Side-chain replacements in an antibody Fv against RsmD

The target was the 16S rRNA (guanine(966)-N(2))-methyltransferase RsmD from an Acholeplasmataceae bacterium: MKIISGKHRSRIIKYHKSETTRPTSNMVREGVFNMLSDITDFTVLDLFAGSGQYGLEALSRGAKHVYFNDIDRKNVKLIKENIKSLNEELNATVHNLDYEKAINHYENNNLKFDLIFIDPPYFKGIYENVIKLILPRLNETGVIIIEISKTLDLDLSNFNIEILKDRNYGSKRILIITSI

The starting Fv, numbered sequentially along each chain, was: VH: DVQLQESGPSLVKPSQTLSLTCSVTGDSSKGKLWSWIRKFPGNRLEYMGYVYLFNLTNYNPSLKSRISITRDTSKNQYYLDLNSVTTEDTATYYCANKAIQYWGQGTLVTVSA VL: DIVLTQSPATLSVTPGNSVSLSCRASQSVFNRLHWYQQKSHESPRLLIKAATERVSGIPSRFSGSGSGTDFTLSINSVETEDFGMYFCQQFPSPHKTFGGGTKLEIK

All structures and binding effects here were model predictions, and experiments might show something different.

The first trial replaced R with Y at light position 32, in CDR-L1. The arginine had hydrogen bonded to the backbone of target L156, S157 and F159. Predicted binding deteriorated sharply, and the starting design remained the reference, the best design so far. The variant could not be placed on the target with confidence. A rigid aromatic ring may have fitted this loop less readily than a flexible side chain.

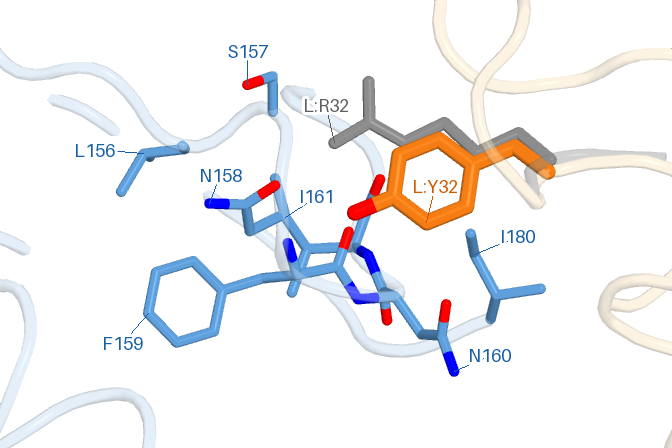
Light R32Y, laid onto the earlier pose, is shown near target L156, S157 and F159, with the old side chain gray, the new one orange and target residues blue. Throughout, dashed lines are the polar contacts of just the one model drawn; some don't hold up in repeat predictions, and the text doesn't count them.

The second trial changed Y to F at heavy position 50, in CDR-H2, and P to H at light position 92, in CDR-L3. The tyrosine had packed against target L164, while the proline had no lasting contact. Modelled binding moved upward, and both replacements entered the reference. F50 stayed against L164, and H92 only grazed target I163. Heavy L33 now also met L164, and light R32 reached target I161. Shedding a hydroxyl beside a leucine may have helped, but neither replacement could be credited alone.

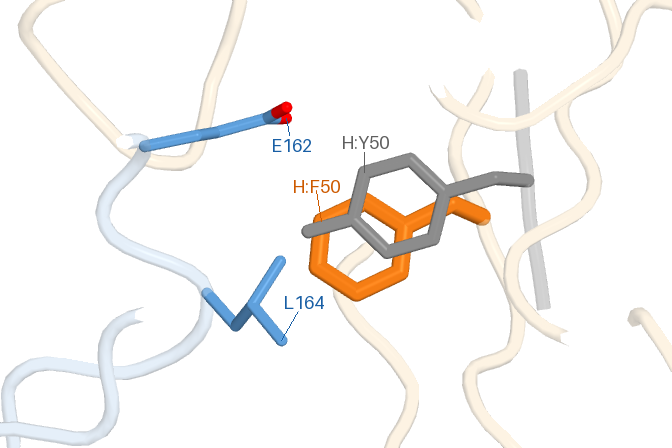
Heavy Y50F is shown with target E162 and L164.

The third trial changed K to R at heavy position 32 and L to T at heavy position 56. The lysine had hydrogen bonded to and rested on target T141. The leucine had touched target M35, L164, K165 and I176, with a backbone hydrogen bond to M35. The variant showed essentially no change in predicted affinity and was not kept. R32 still lay on T141, while T56 bonded to the M35 backbone and packed on K165. A compact residue apparently sufficed at position 56, at least in this pairing.

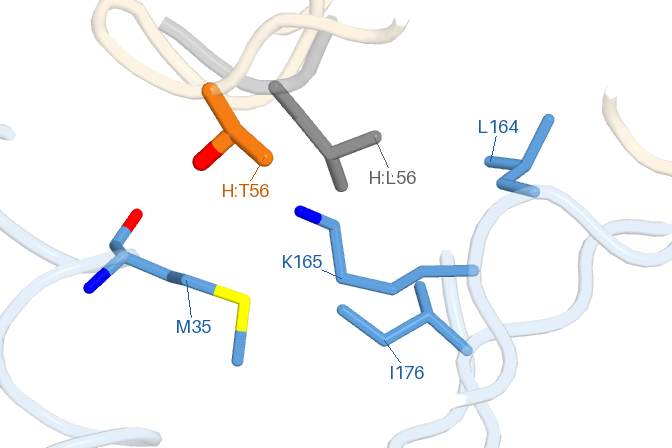
Heavy L56T is shown with target M35, L164, K165 and I176.

The fourth trial changed R to K at light position 32, where the arginine now bonded to the backbone of target L156, F159 and I161. Expected affinity was about the same, so arginine stayed. The lysine bonded to the backbone of S157 and F159. Both side chains are flexible donors suited to backbone carbonyls, which probably made them interchangeable.

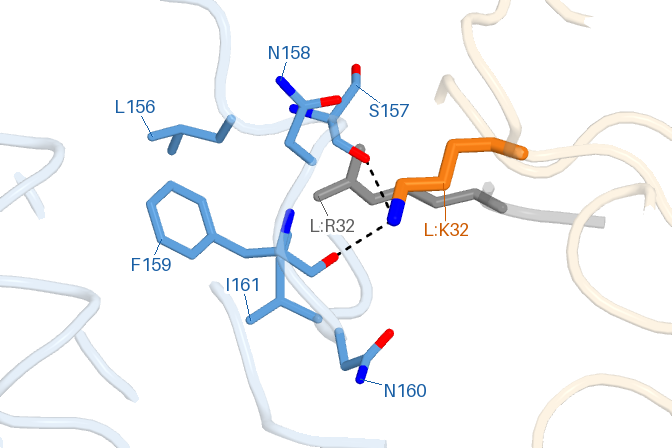
Light R32K is shown beside the target segment from L156 to I161.

The fifth trial changed F to V at heavy position 50, removing the ring that lay against target L164. The modelled complex appeared about as stable as the reference, which was retained. Valine made no consistent contact, and the binder shifted. Heavy L33 left L164, but heavy K32 formed a salt bridge with target E140 and heavy Y52 bonded to target E162. These new contacts may have offset the lost packing.

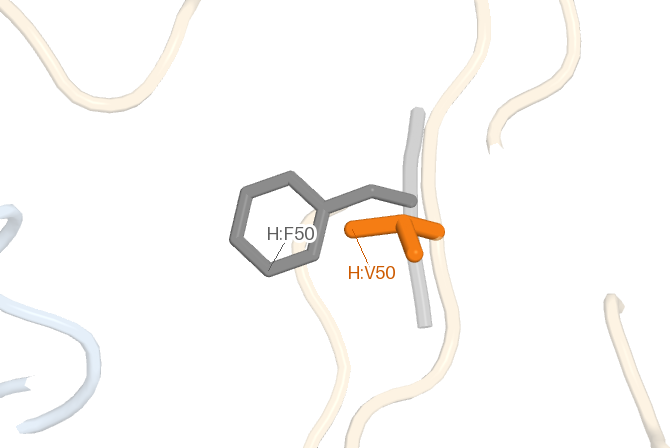
Heavy F50V is shown with the old binder laid onto the new pose and no target residue near enough to draw.

The sixth trial changed R to Y at light position 32 and P to V at light position 94. The arginine had held the target backbone at L156, F159 and I161, and the proline had lain along the target strand at I163, L164 and K165. The variant was predicted to underperform the reference and was dropped. Y32 bonded to the backbone of L156 and S157, and V94 covered the same strand plus D166. Elsewhere, heavy L56 lost its packing on target M35. Both new residues found partners, so the local contacts did not explain the decline.

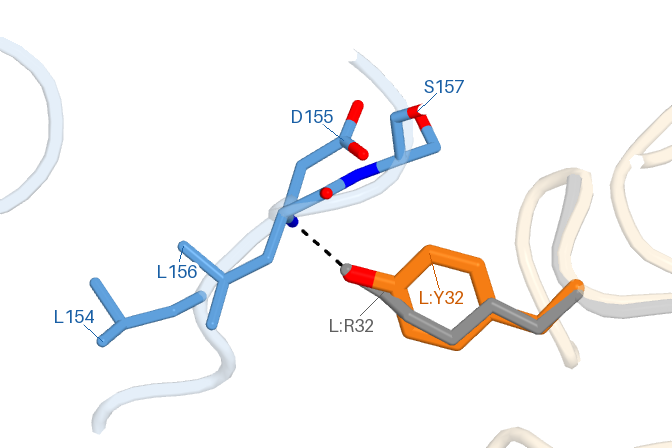
Light R32Y is shown with target L154 to S157, the old binder laid onto the new pose.

The seventh trial changed F to P at heavy position 50, the neighbor of target L164. Computed binding deteriorated, and phenylalanine stayed. Proline had no stable contact, and the pose moved, with heavy L33 leaving L164 and heavy Y52 losing its bond to the target T141 backbone. Valine had survived the same losses, so proline's constrained backbone and missing amide hydrogen were likelier causes.

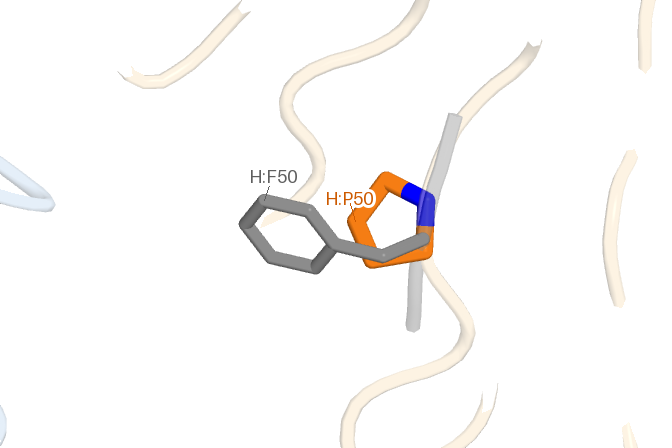
Heavy F50P is shown with the old binder laid onto the new pose and no target residue within drawing range.

The eighth trial changed L to Y at heavy position 56 and R to N at light position 32. The leucine had sat between the target helix at M35 and the strand residues L164, K165 and I176, while the arginine had bound the backbone around F159. Modelled binding moved steeply downward, and the pair was discarded. No reliable pose emerged. Tyrosine may have crowded the leucine's site, though the asparagine could have contributed.

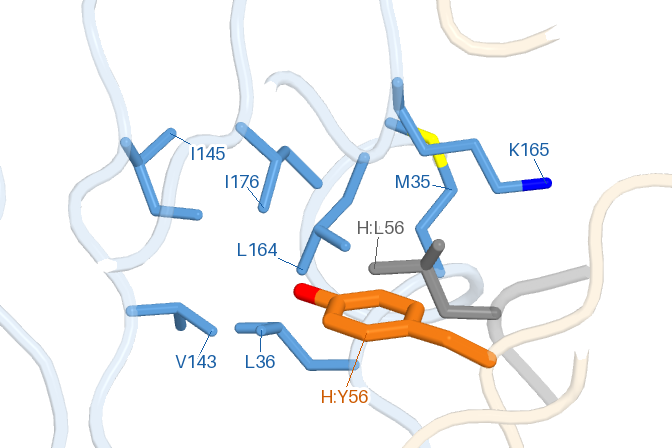
Heavy L56Y is shown with target M35, L36, V143, L164, K165 and I176.

The ninth trial changed Y to L at heavy position 52, in CDR-H2. The tyrosine had bonded to the target T141 backbone and packed against V143 and L164. The variant showed a loss of predicted affinity and was set aside. Leucine scarcely reached V143 and L164, and light R32 lost hold of target I161. The site seemed to need tyrosine's reach, with a ring for the hydrophobic surface and a hydroxyl for the backbone beyond.

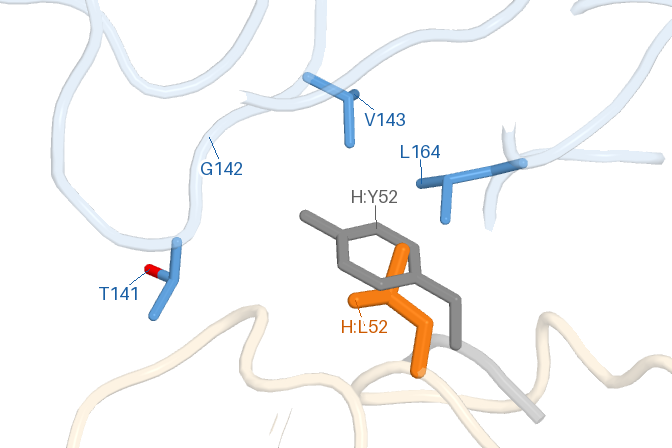
Heavy Y52L is shown with target T141, G142, V143 and L164.

The tenth trial changed R to T at light position 32, taking away the side chain that bonded to target L156, F159 and I161. Expected affinity was roughly the same, and the reference stood. Threonine merely rested on target S157, but the binder moved and heavy K32 gained hydrogen bonds to target E140 and S179. Neither length nor positive charge appeared essential at light position 32, perhaps because other contacts could compensate.

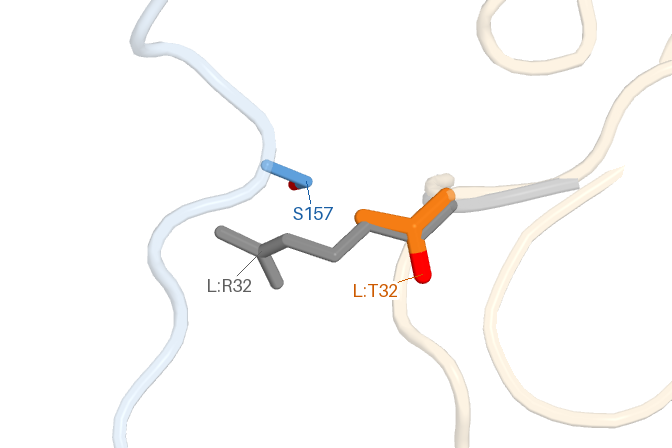
Light R32T is shown with target S157, the old binder laid onto the new pose.

The eleventh trial changed L to R at heavy position 56, which had touched target M35, L164, K165 and I176. The modelled complex appeared far less stable, so leucine was kept. Arginine lay along target M35, L36 and S37 and bonded to the N34 backbone, away from the strands. Heavy T57 lost its backbone bond to K165, and heavy Y52 lost T141 and V143. A long, charged side chain probably could not occupy this largely hydrophobic spot beside a lysine, and it unsettled its CDR-H2 neighbors.

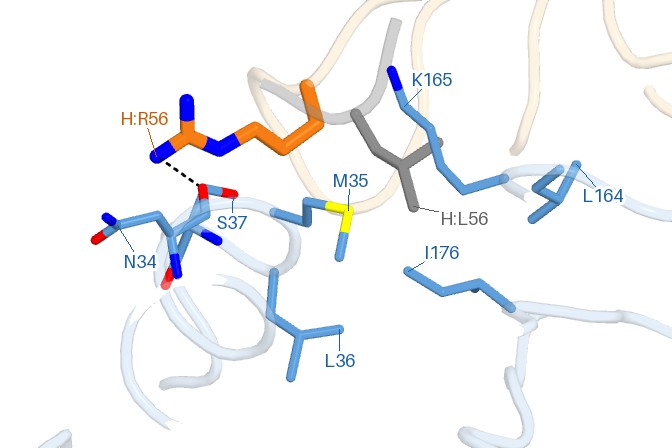
Heavy L56R is shown with target N34 to S37, L164, K165 and I176.

The twelfth trial changed F to T at heavy position 50 and R to H at light position 32. The old residues had contacted target L164 and the L156 to I161 segment, respectively. The variant was predicted to roughly match the reference and was not adopted. T50 had no persistent partner, while H32 bonded to the F159 backbone. The pose shifted, and heavy Y52 bonded to target E162 as it had with V50. Both positions again seemed forgiving.

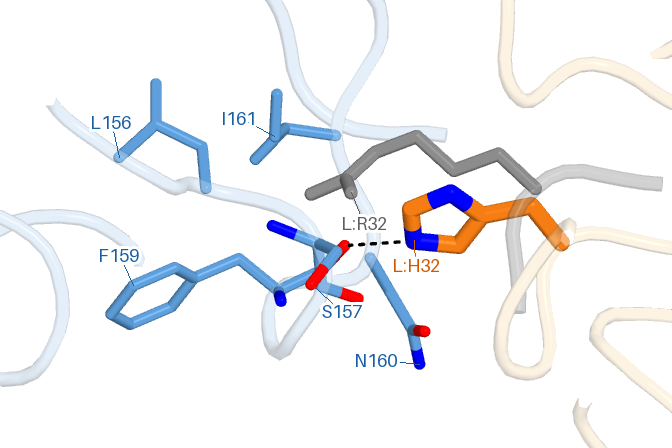
Light R32H is shown with target L156, S157, F159, N160 and I161.

The thirteenth trial changed L to Y at heavy position 56 and R to K at light position 32. The leucine had bridged target M35 and the strands, and the arginine had bound the backbone around F159. Predicted binding deteriorated greatly, leaving the reference unchanged. The model found no dependable pose. Since the lysine alone had been tolerated, suspicion fell on Y56, whose bulk probably did not fit between helix and strands.

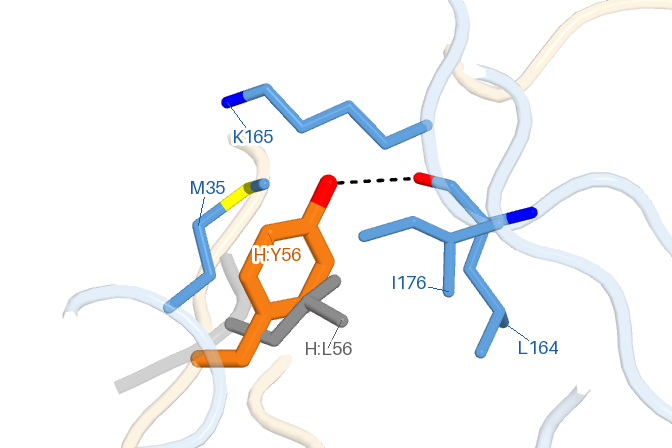
Heavy L56Y is shown with target M35, L164, K165 and I176.

The fourteenth trial changed L to Y at heavy position 53, in CDR-H2, where leucine had packed against target F42. Modelled binding moved strongly upward, and this variant became the reference. The tyrosine settled on target T141, and the binder shifted. Heavy Y52 gained hydrogen bonds to target T178 and the G142 backbone, and heavy L33 met target E162, although heavy L56 no longer packed on M35. The broad, partly polar ring may have suited the T141 loop and seated Y52 more favorably.

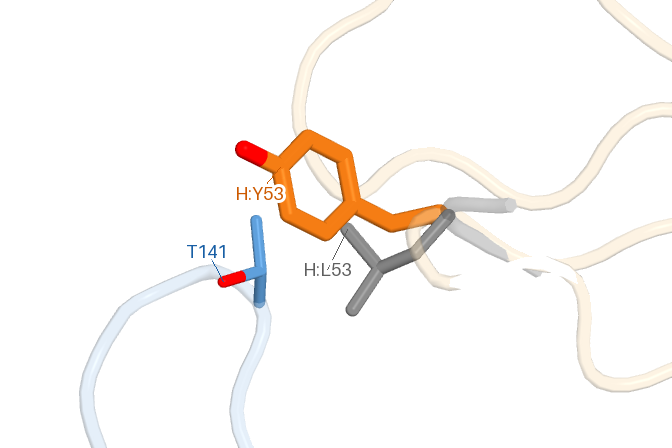
Heavy L53Y is shown with target T141, the old binder laid onto the new pose.

The fifteenth trial changed F to G at heavy position 50 and Y to F at heavy position 52. F50 had touched target L164, while Y52 had bonded to T141, G142 and T178 and also packed on V143 and L164. The variant showed a loss of computed affinity and was dropped. Glycine had no lasting contact, and F52 packed on V143, L164 and T178 without hydrogen bonding. The missing hydroxyl was a plausible cause, but its effect could not be separated from that of glycine.

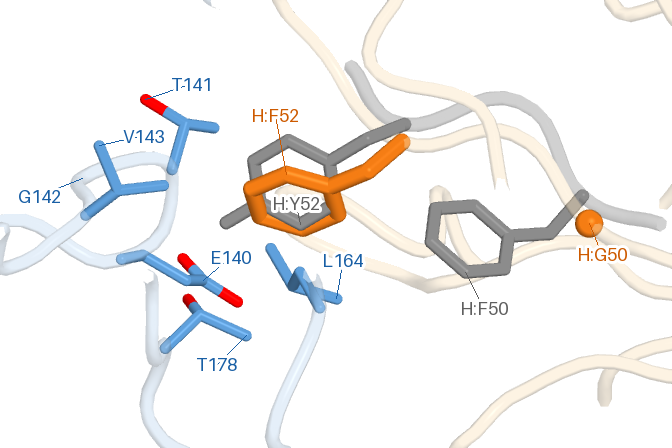
Heavy Y52F and F50G are shown with target E140 to V143, L164 and T178.

The sixteenth trial changed P to V at light position 94, in CDR-L3, where proline lay along target I163 to D166. Expected affinity was much lower, and proline was retained. Valine still touched I163, L164 and K165 but not D166, while heavy L33 lost target E162 and light R32 lost I163. These modest changes hardly accounted for so large a drop. Proline may have held the loop in a shape that matched the strand.

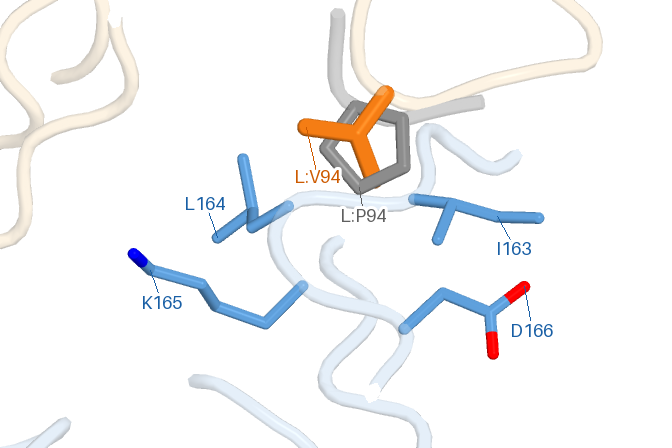
Light P94V is shown with target I163, L164, K165 and D166.

The best design came from the fourteenth trial and carried heavy Y50F, heavy L53Y and light P92H. It had a confidently modelled interface and was predicted to bind far better than the start: VH: DVQLQESGPSLVKPSQTLSLTCSVTGDSSKGKLWSWIRKFPGNRLEYMGFVYYFNLTNYNPSLKSRISITRDTSKNQYYLDLNSVTTEDTATYYCANKAIQYWGQGTLVTVSA VL: DIVLTQSPATLSVTPGNSVSLSCRASQSVFNRLHWYQQKSHESPRLLIKAATERVSGIPSRFSGSGSGTDFTLSINSVETEDFGMYFCQQFHSPHKTFGGGTKLEIK

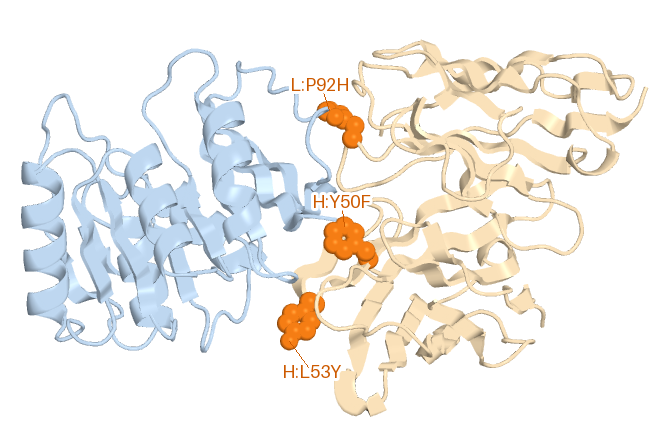
The final complex is shown with the target pale blue, the binder pale orange and side chains differing from the start as orange spheres.

The predictions favored a binder that covered the target's I161 to D166 strand and the neighboring T141 to V143 segment. Heavy CDR-H2 carried much of that interface. It did best with tyrosine at 52, offering both packing and hydrogen bonds, tyrosine at 53 against T141, and a modest, uncharged residue such as leucine at 56. Heavy F54 against target L36, F42 and V143, and the salt bridge from light K96 to target E162, were also present but were never varied. Proline was preferred at light position 94, along the strand.

Heavy position 50 accepted phenylalanine or valine, and threonine in a paired change, while light position 32 accepted arginine, lysine, threonine and, also in a pair, histidine. The predictions argued against large or positively charged residues at heavy 56, proline at heavy 50, leucine at heavy 52, tyrosine at light 32 and valine at light 94.